# A minibinder on the helical face of an HMA domain

The binder covers a largely helical surface on an HMA domain-containing protein from Eubacteriales. Two target helices present tyrosines and small side chains among charged and polar groups, with loops along one edge. The 90-residue minibinder lays its third and fourth helices across this face.

Target sequence: MAGRTVKNRIEIGEKEVTALKNNPEIKNHQNITKTFKIGGLPGGQHDKEEIETYLSQINGVDKVVVNLEDSTVSVDFDPGAIHTDYLRGTLRSLGHDILG

Starting binder: SSEAIAAGRAAIAELRAQLGINPEGGASKLSLKELRDLMEKFNFPAVQLLRAVVRDKSMSERDRRESKELIAELQSYLQALSIEMAKKEQ

The two are predicted to dock like this:
Amino acid sequence: MAGRTVKNRIEIGEKEVTALKNNPEIKNHQNITKTFKIGGLPGGQHDKEEIETYLSQINGVDKVVVNLEDSTVSVDFDPGAIHTDYLRGTLRSLGHDILG
Amino acid sequence: SSEAIAAGRAAIAELRAQLGINPEGGASKLSLKELRDLMEKFNFPAVQLLRAVVRDKSMSERDRRESKELIAELQSYLQALSIEMAKKEQ
């Protein structure tokens, strides 16, 4: 273990956001973070809780963060286990337009 | 609501016809283009209609429960497509 240092594991700050934990060698998957910009979250906290609940139940998704101030949804997931089109479609099925 | 449930059943029937009872096995035989076409066809419209039934407190408990079950079954097929798409894009 890199002791209390995570420097050797952190080098992988991929994509938009990375806060990788330094575990014993992660050889079976590498997560990425994808941030979706939503057209609006009119339900506020209700929309946030709904999105976080439904996306977190998907196999391969490790973390979901909805930011109400900038209307974004960030998903940390295993790209070998799930395709971004499924995540995007799930958000649309909840009634949200994806801007980017 | 009866239209949403009928649409969900029809979507499942079509997915089963194309993929078989074992969605992962069926999905592995398809090209990336075929997988993407199925994902686009089924990932959004039927699931959205069924979620609307689940959210509507004026619907009967039976309809809401059936809609939840149909969503779960649809998602089983859609997740199998997603897994295979991820593999083929590697």
């Amino acid at each position: 273990m890199a002791g209390r240092t995570v420097k050797n594991r952190i080098e992988i700050g991929e994509k938009e956001v990375t806060a990788l934990k330094n575990n014993p060698e992660i050889k079976n998957h590498q997560n990425i973070t994808k941030t979706f910009k939503i057209g609006g979250l009119p339900g506020g906290q209700h929309d946030k809780e709904e999105i976080e609940t439904y996306l977190s139940q998907i196999n391969g998704v490790d973390k979901v963060v909805v930011n109400l101030e900038d209307s974004t949804v960030s998903v940390d997931f295993d790209p070998g286990a799930i395709h971004t089109d499924y995540l995007r479609g799930t958000l649309r099925s909840l009634g949200h337009d994806i801007l980017g | 609501s009866s239209e949403a449930i009928a649409a969900g059943r029809a979507a499942i029937a079509e997915l089963r016809a194309q993929l078989g009872i074992n969605p992962e096995g069926g999905a592995s035989k398809l090209s990336l283009k075929e997988l993407r076409d199925l994902m686009e066809k089924f990932n959004f419209p039927a699931v959205q209609l069924l979620r609307a039934v689940v959210r509507d407190k004026s619907m009967s408990e039976r309809d809401r429960r059936e809609s939840k079950e149909l969503i779960a079954e649809l998602q089983s097929y859609l997740q199998a497509l997603s897994i295979e798409m991820a593999k083929k894009e590697q």

All structures and binding effects described here are computed, and none has been measured. Each design is compared with its parent, the best design up to that point.

## The H83 loop and the E50 side

The first design combines M85->Q and E89->Y on binder helix 4. Both original residues rest against the target's H83, and E89 also hydrogen-bonds to it. The design ranks far lower, with no reliable placement on the target. Disturbing the contacts around that histidine may be responsible, but the two mutations cannot be separated here.

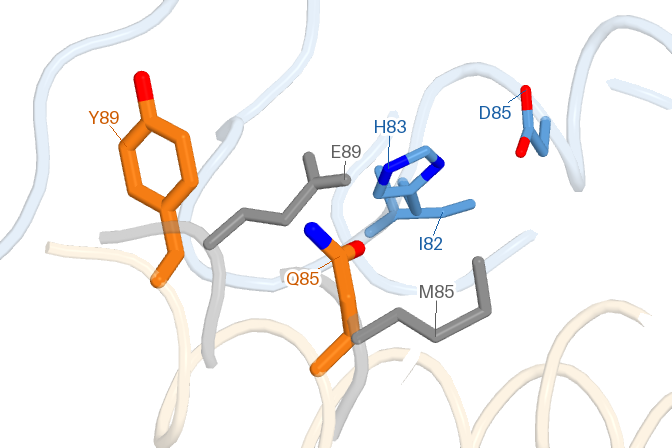
M85->Q and E89->Y overlaid on the parent's pose near target I82, H83 and D85, with old side chains gray, new ones orange and target residues blue. Dashes in these pictures mark polar contacts in a single prediction; the text goes by what most predictions agree on, which may be fewer bonds.

Next come R55->Y and A86->K. On helix 3, R55 forms a salt bridge with target E50 and hydrogen-bonds to the backbone of L94; on helix 4, A86 touches target G80 and I82. The result is a large predicted gain, and this design becomes the parent. Y55 hydrogen-bonds to E50, K86 lies against H83, and the binder shifts. Its N43 trades a hydrogen bond to the backbone of target D85 for bonds to T90 and the Y86 backbone, while the backbone of binder F44 replaces R51 in bonding to target S93. Better seating of helix 3 may explain the gain, though neither mutation can take sole credit.

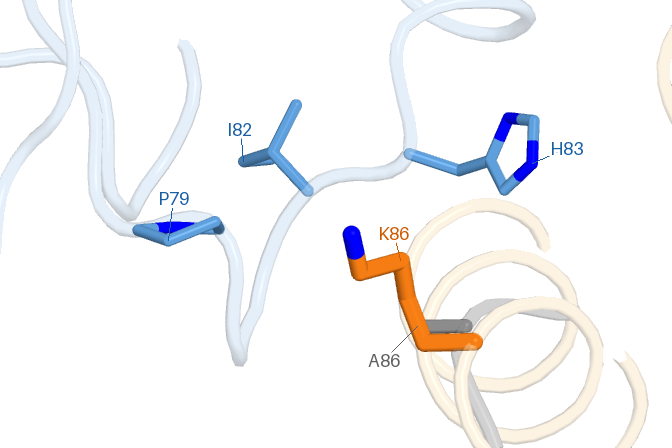
A86->K beside target P79, I82 and H83, with the old binder superposed on the new pose.

## Around the target's Y86

S82->N changes a binder serine that nestles against target I82 and H83 and hydrogen-bonds to the H83 backbone. It ranks much lower. Asparagine keeps those contacts and adds target Y86 and the A81 backbone, but the binder moves: N43 loses target G89 and the Y86 backbone, and F44 loses its bond to S93. The larger side chain seems to buy local contacts at the expense of helix 3.

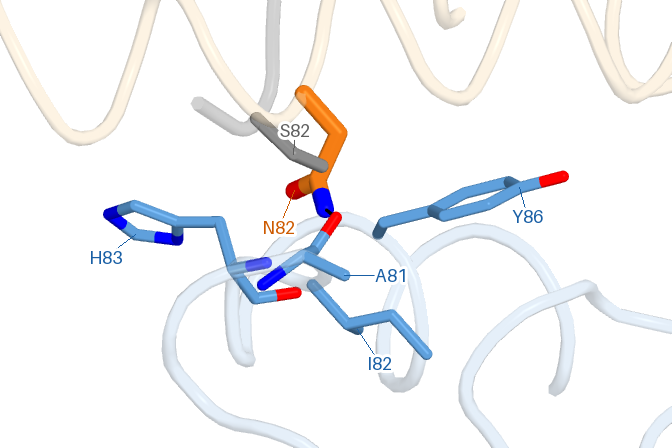
S82->N among target A81, I82, H83 and Y86.

Binder L78 leans on the ring of target Y86. L78->P is expected to hurt badly, and the model finds no convincing complex. Proline offers less hydrophobic surface and lacks the amide hydrogen a helix needs, so it probably compromises both the contact and helix 4 itself.

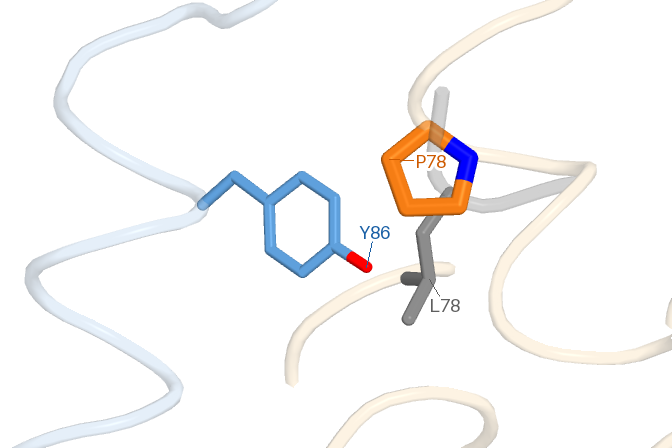
L78->P near target Y86, overlaid on the parent's pose.

N43->G and S76->P are made together. Binder N43 touches target Y86 and G89 and hydrogen-bonds to the Y86 backbone and to both backbone and side chain of T90; S76 has no consistent partner on the target. The pair brings a large predicted loss and an uncertain binding mode. Either could be the cause, since glycine removes the bonding amide and proline interrupts helix 4.

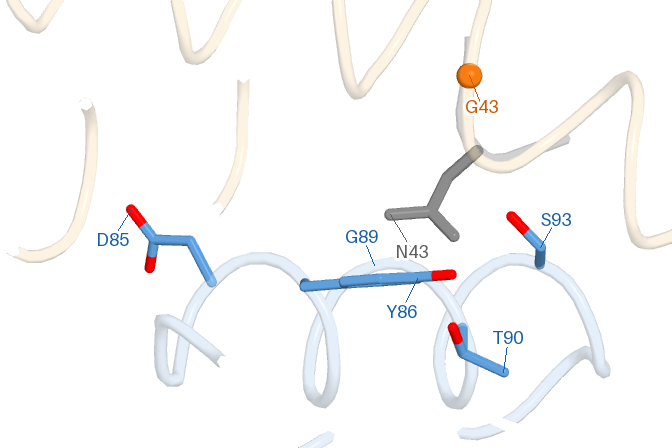
N43->G overlaid on the parent's pose, with target D85, Y86, G89, T90 and S93.

## The polar rim

E89->L replaces the binder glutamate that contacts and hydrogen-bonds to target H83. The design falls far below the parent and cannot be placed with confidence. Leucine has similar bulk but cannot accept a hydrogen bond, which suggests that the histidine needs a polar partner here.

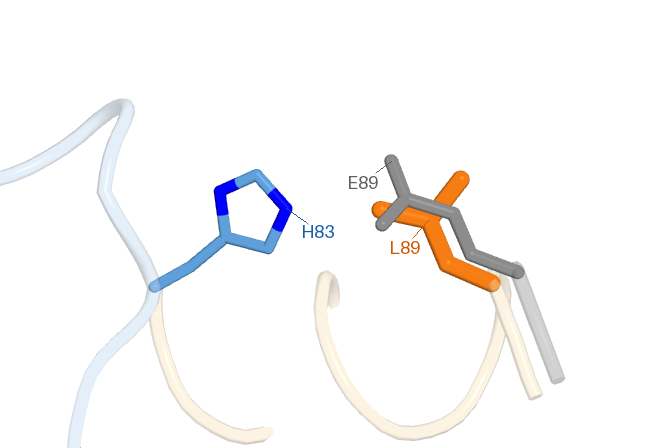
E89->L next to target H83.

In the parent, binder Q75 hydrogen-bonds to target Q57. Q75->E is a large predicted loss, with no dependable pose. The shape hardly changes, so the likely cause is chemical: an amide can donate and accept hydrogen bonds, whereas a carboxylate only accepts them and is costly to strip of water.

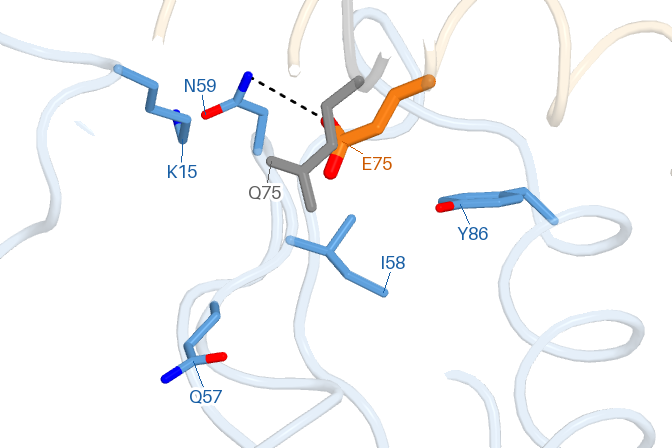
Q75->E with target K15, Q57, I58, N59 and Y86.

Y55->N shortens the binder side chain that hydrogen-bonds to target E50. This ranks far lower, and the binder's position becomes uncertain. Asparagine can donate a hydrogen bond, but probably cannot reach as far as the tyrosine hydroxyl.

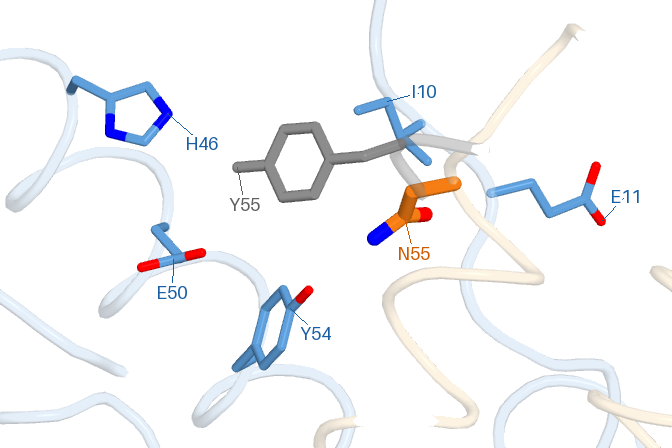
Y55->N overlaid on the parent's pose, near target I10, E11, H46, E50 and Y54.

Y55->Q puts a longer amide in place of the same tyrosine, the partner of target E50. It too is expected to hurt greatly and yields no trustworthy complex. Taken together, the amides suggest that a donor alone is insufficient, and that tyrosine's reach and rigid ring matter.

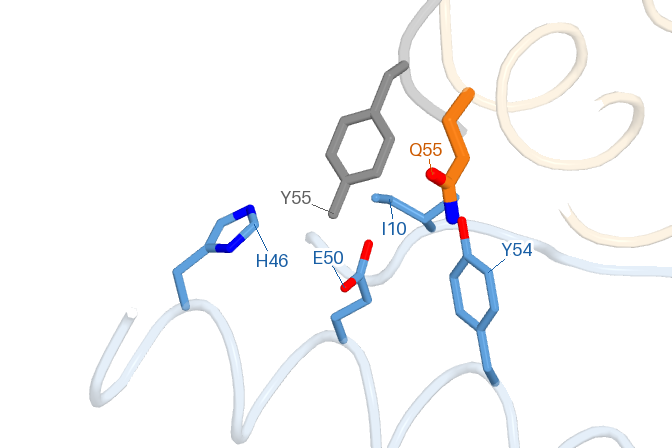
Y55->Q overlaid on the parent's pose, near target I10, H46, E50 and Y54.

E89->Y now appears alone, replacing the glutamate bonded to target H83. The predicted loss is large. Tyrosine still lies against the histidine but makes no hydrogen bond to it. Elsewhere, binder N43, Q79 and K86 pick up contacts, while V47 loses target T90 and R51 loses target Y54. Ring contact apparently cannot substitute for the carboxylate's bond.

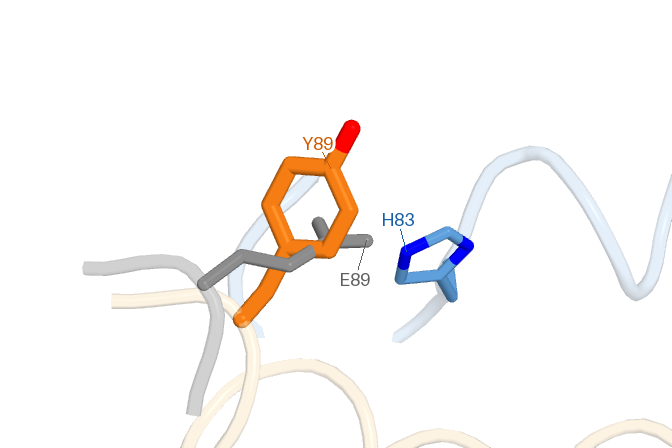
E89->Y next to target H83.

Another design pairs K68->W with Q75->Y. Binder K68 only grazes target I12, while Q75 has its hydrogen bond to target Q57. The combination ranks much lower, without a well-defined pose. Losing the glutamine would fit the result of Q75->E, but the bulky tryptophan may contribute too.

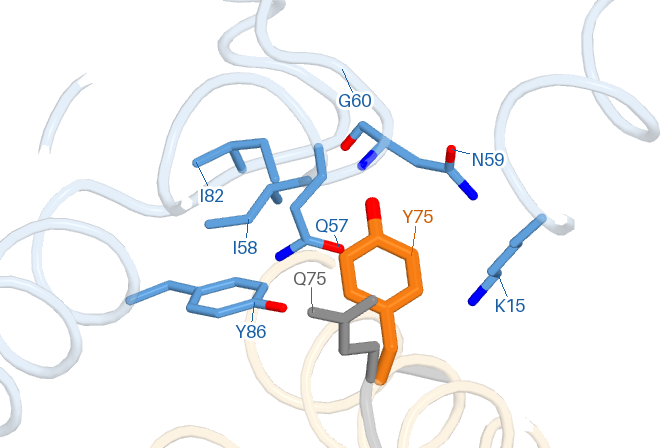
Q75->Y overlaid on the parent's pose, with target K15, Q57, I58, N59, G60, I82 and Y86.

E89->K reverses the charge of the binder residue bonded to target H83. It lands far below the parent. Lysine makes no lasting contact with the target, and binder V47 loses T90. Leucine, tyrosine and lysine all lack the carboxylate, the simplest explanation for their shared predicted losses.

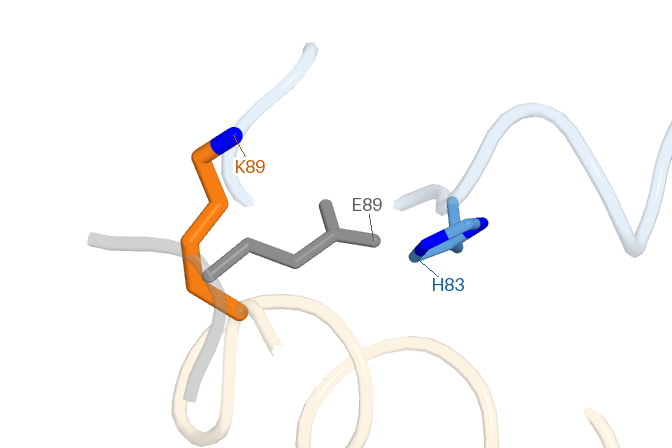
E89->K next to target H83.

## Helix 3 against Y54, T90 and L94

R51->A trims a binder arginine that forms a salt bridge with target E50, lies along Y54 and L94, and hydrogen-bonds to the L94 backbone; its own backbone bonds to Y54. The mutation is expected to hurt severely. Alanine retains only a contact with Y54, and the bonds from binder F44 to target S93 and binder Q75 to target Q57 also disappear. Arginine seems to serve twice over, with a long stem for packing and a charged tip for polar partners.

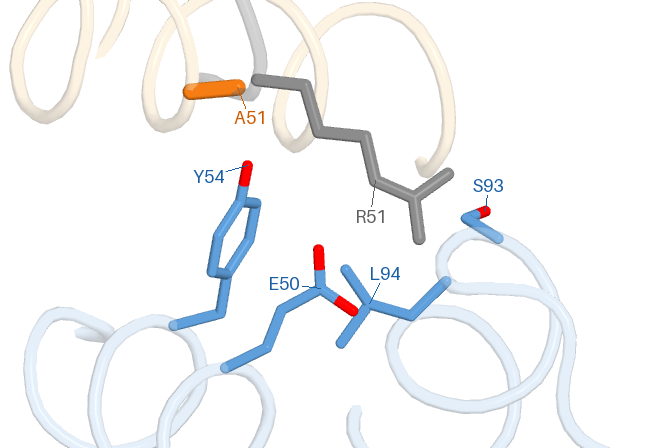
R51->A with target E50, Y54, S93 and L94.

Binder V47 sits among target Y54, T90, S93 and L94. V47->I adds just one carbon, yet ranks far lower and leaves the binding mode unresolved. The site is probably too tight for the extra bulk, which could hold the helices apart.

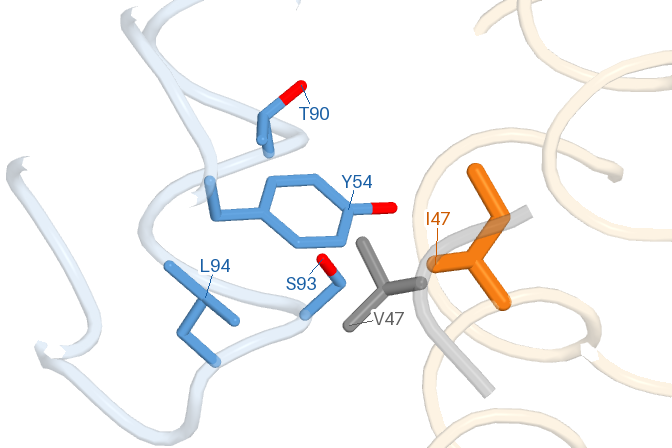
V47->I among target Y54, T90, S93 and L94.

N43->V and L50->V both change helix 3, where N43 bonds to target Y86 and T90, and L50 contacts target Y54 and Q57. A large predicted loss follows, with no credible placement. Valine cannot make the asparagine's side-chain bonds, has less reach than leucine and is less suited to a helix; the share due to each mutation is unknown.

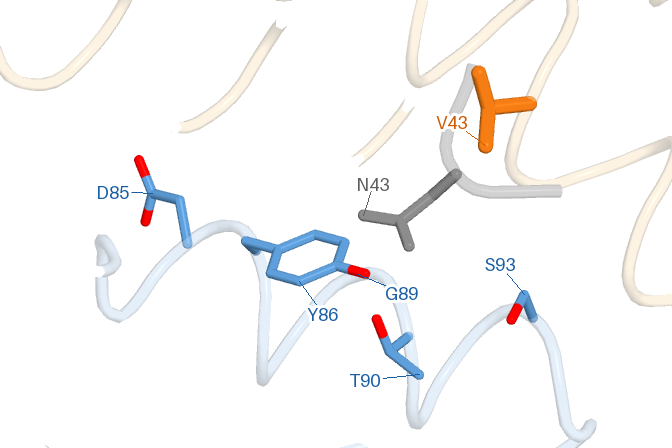
N43->V with target D85, Y86, G89, T90 and S93.

N43->L tests that asparagine alone, with its bonds to target Y86 and T90. The design ranks far lower and again has no reliable pose. Leucine is roughly similar in shape and favors helices, so the missing hydrogen bonds are the likely reason. Their loss could also account for the glycine and valine designs.

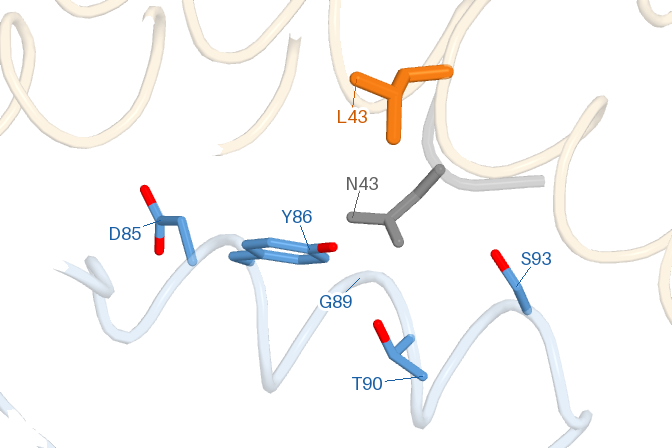
N43->L overlaid on the parent's pose, with target D85, Y86, G89, T90 and S93.

## Helix 4 along the G80 to H83 loop

K86->V replaces the binder lysine lying against target H83. This design ranks higher and becomes the parent. Valine touches both G80 and H83. Binder Q79 now meets target N59 and bonds to its backbone, while S82 gives up packing against I82 and H83 but gains a bond to the A81 backbone. A compact hydrophobic group may settle against this loop more readily than a long, flexible, charged one.

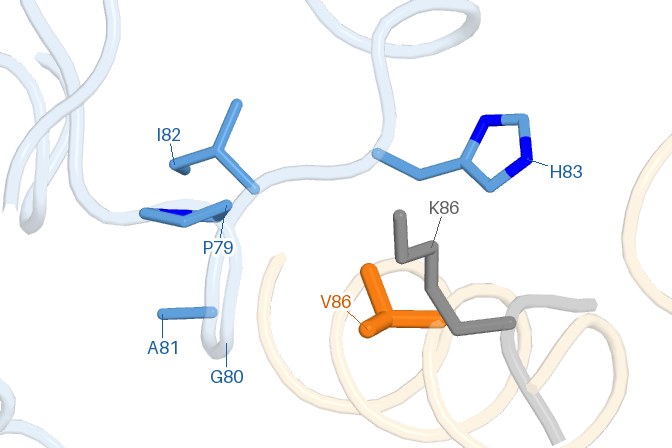
K86->V beside target P79, G80, A81, I82 and H83.

L78->P and S82->N are then combined on this parent. Both binder residues touch target Y86, and S82 hydrogen-bonds to the backbones of A81 and H83. The pair is a large predicted loss. Those local contacts survive, but the binder shifts, and despite new contacts from F44, Q75 and V86, its N43 loses target G89 and the bonds to T90 and the Y86 backbone. As with S82->N alone, a change on helix 4 appears to unseat helix 3, although here the proline may share responsibility.

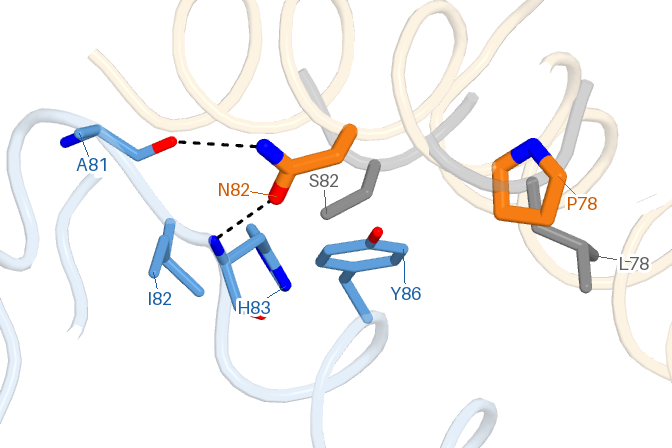
S82->N and L78->P near target A81, I82, H83 and Y86, with the old binder superposed on the new pose.

## The resulting complex

The best design overall is the one made by K86->V, which differs from the start by R55->Y and A86->V. It ranks far higher than the starting binder, and its interface is predicted with confidence. In this model Y55 also reaches target H46, and binder R36 forms a salt bridge with target D85.

Final binder: SSEAIAAGRAAIAELRAQLGINPEGGASKLSLKELRDLMEKFNFPAVQLLRAVVYDKSMSERDRRESKELIAELQSYLQALSIEMVKKEQ

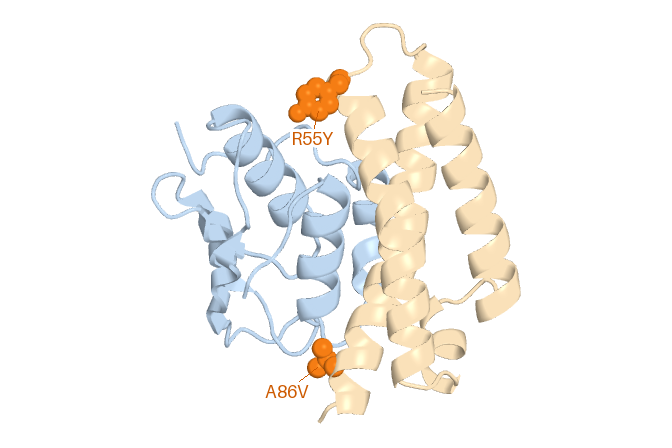
The whole final complex, with the target pale blue, the binder pale orange and side chains that differ from the start as orange spheres.

## What this surface asks of a binder

On helix 3, the predictions favor asparagine at 43 to hydrogen-bond with target Y86 and T90, and valine at 47 to fit between Y54, T90, S93 and L94. The E50 side is best served by long side chains that donate hydrogen bonds, arginine at 51 and tyrosine at 55.

On helix 4, they favor a neutral amide at 75, leucine at 78 against target Y86, and a small serine at 82 to bond with the loop backbone. Valine is preferred to lysine at 86, and glutamate at 89 is the favored partner for target H83.

They argue against proline in helix 4, extra bulk at 47 or 82, shorter side chains at 51 or 55, a negative charge at 75, and giving up the hydrogen bonds at 43 or 89. New local contacts are not expected to help if they pull helix 3 out of its seat.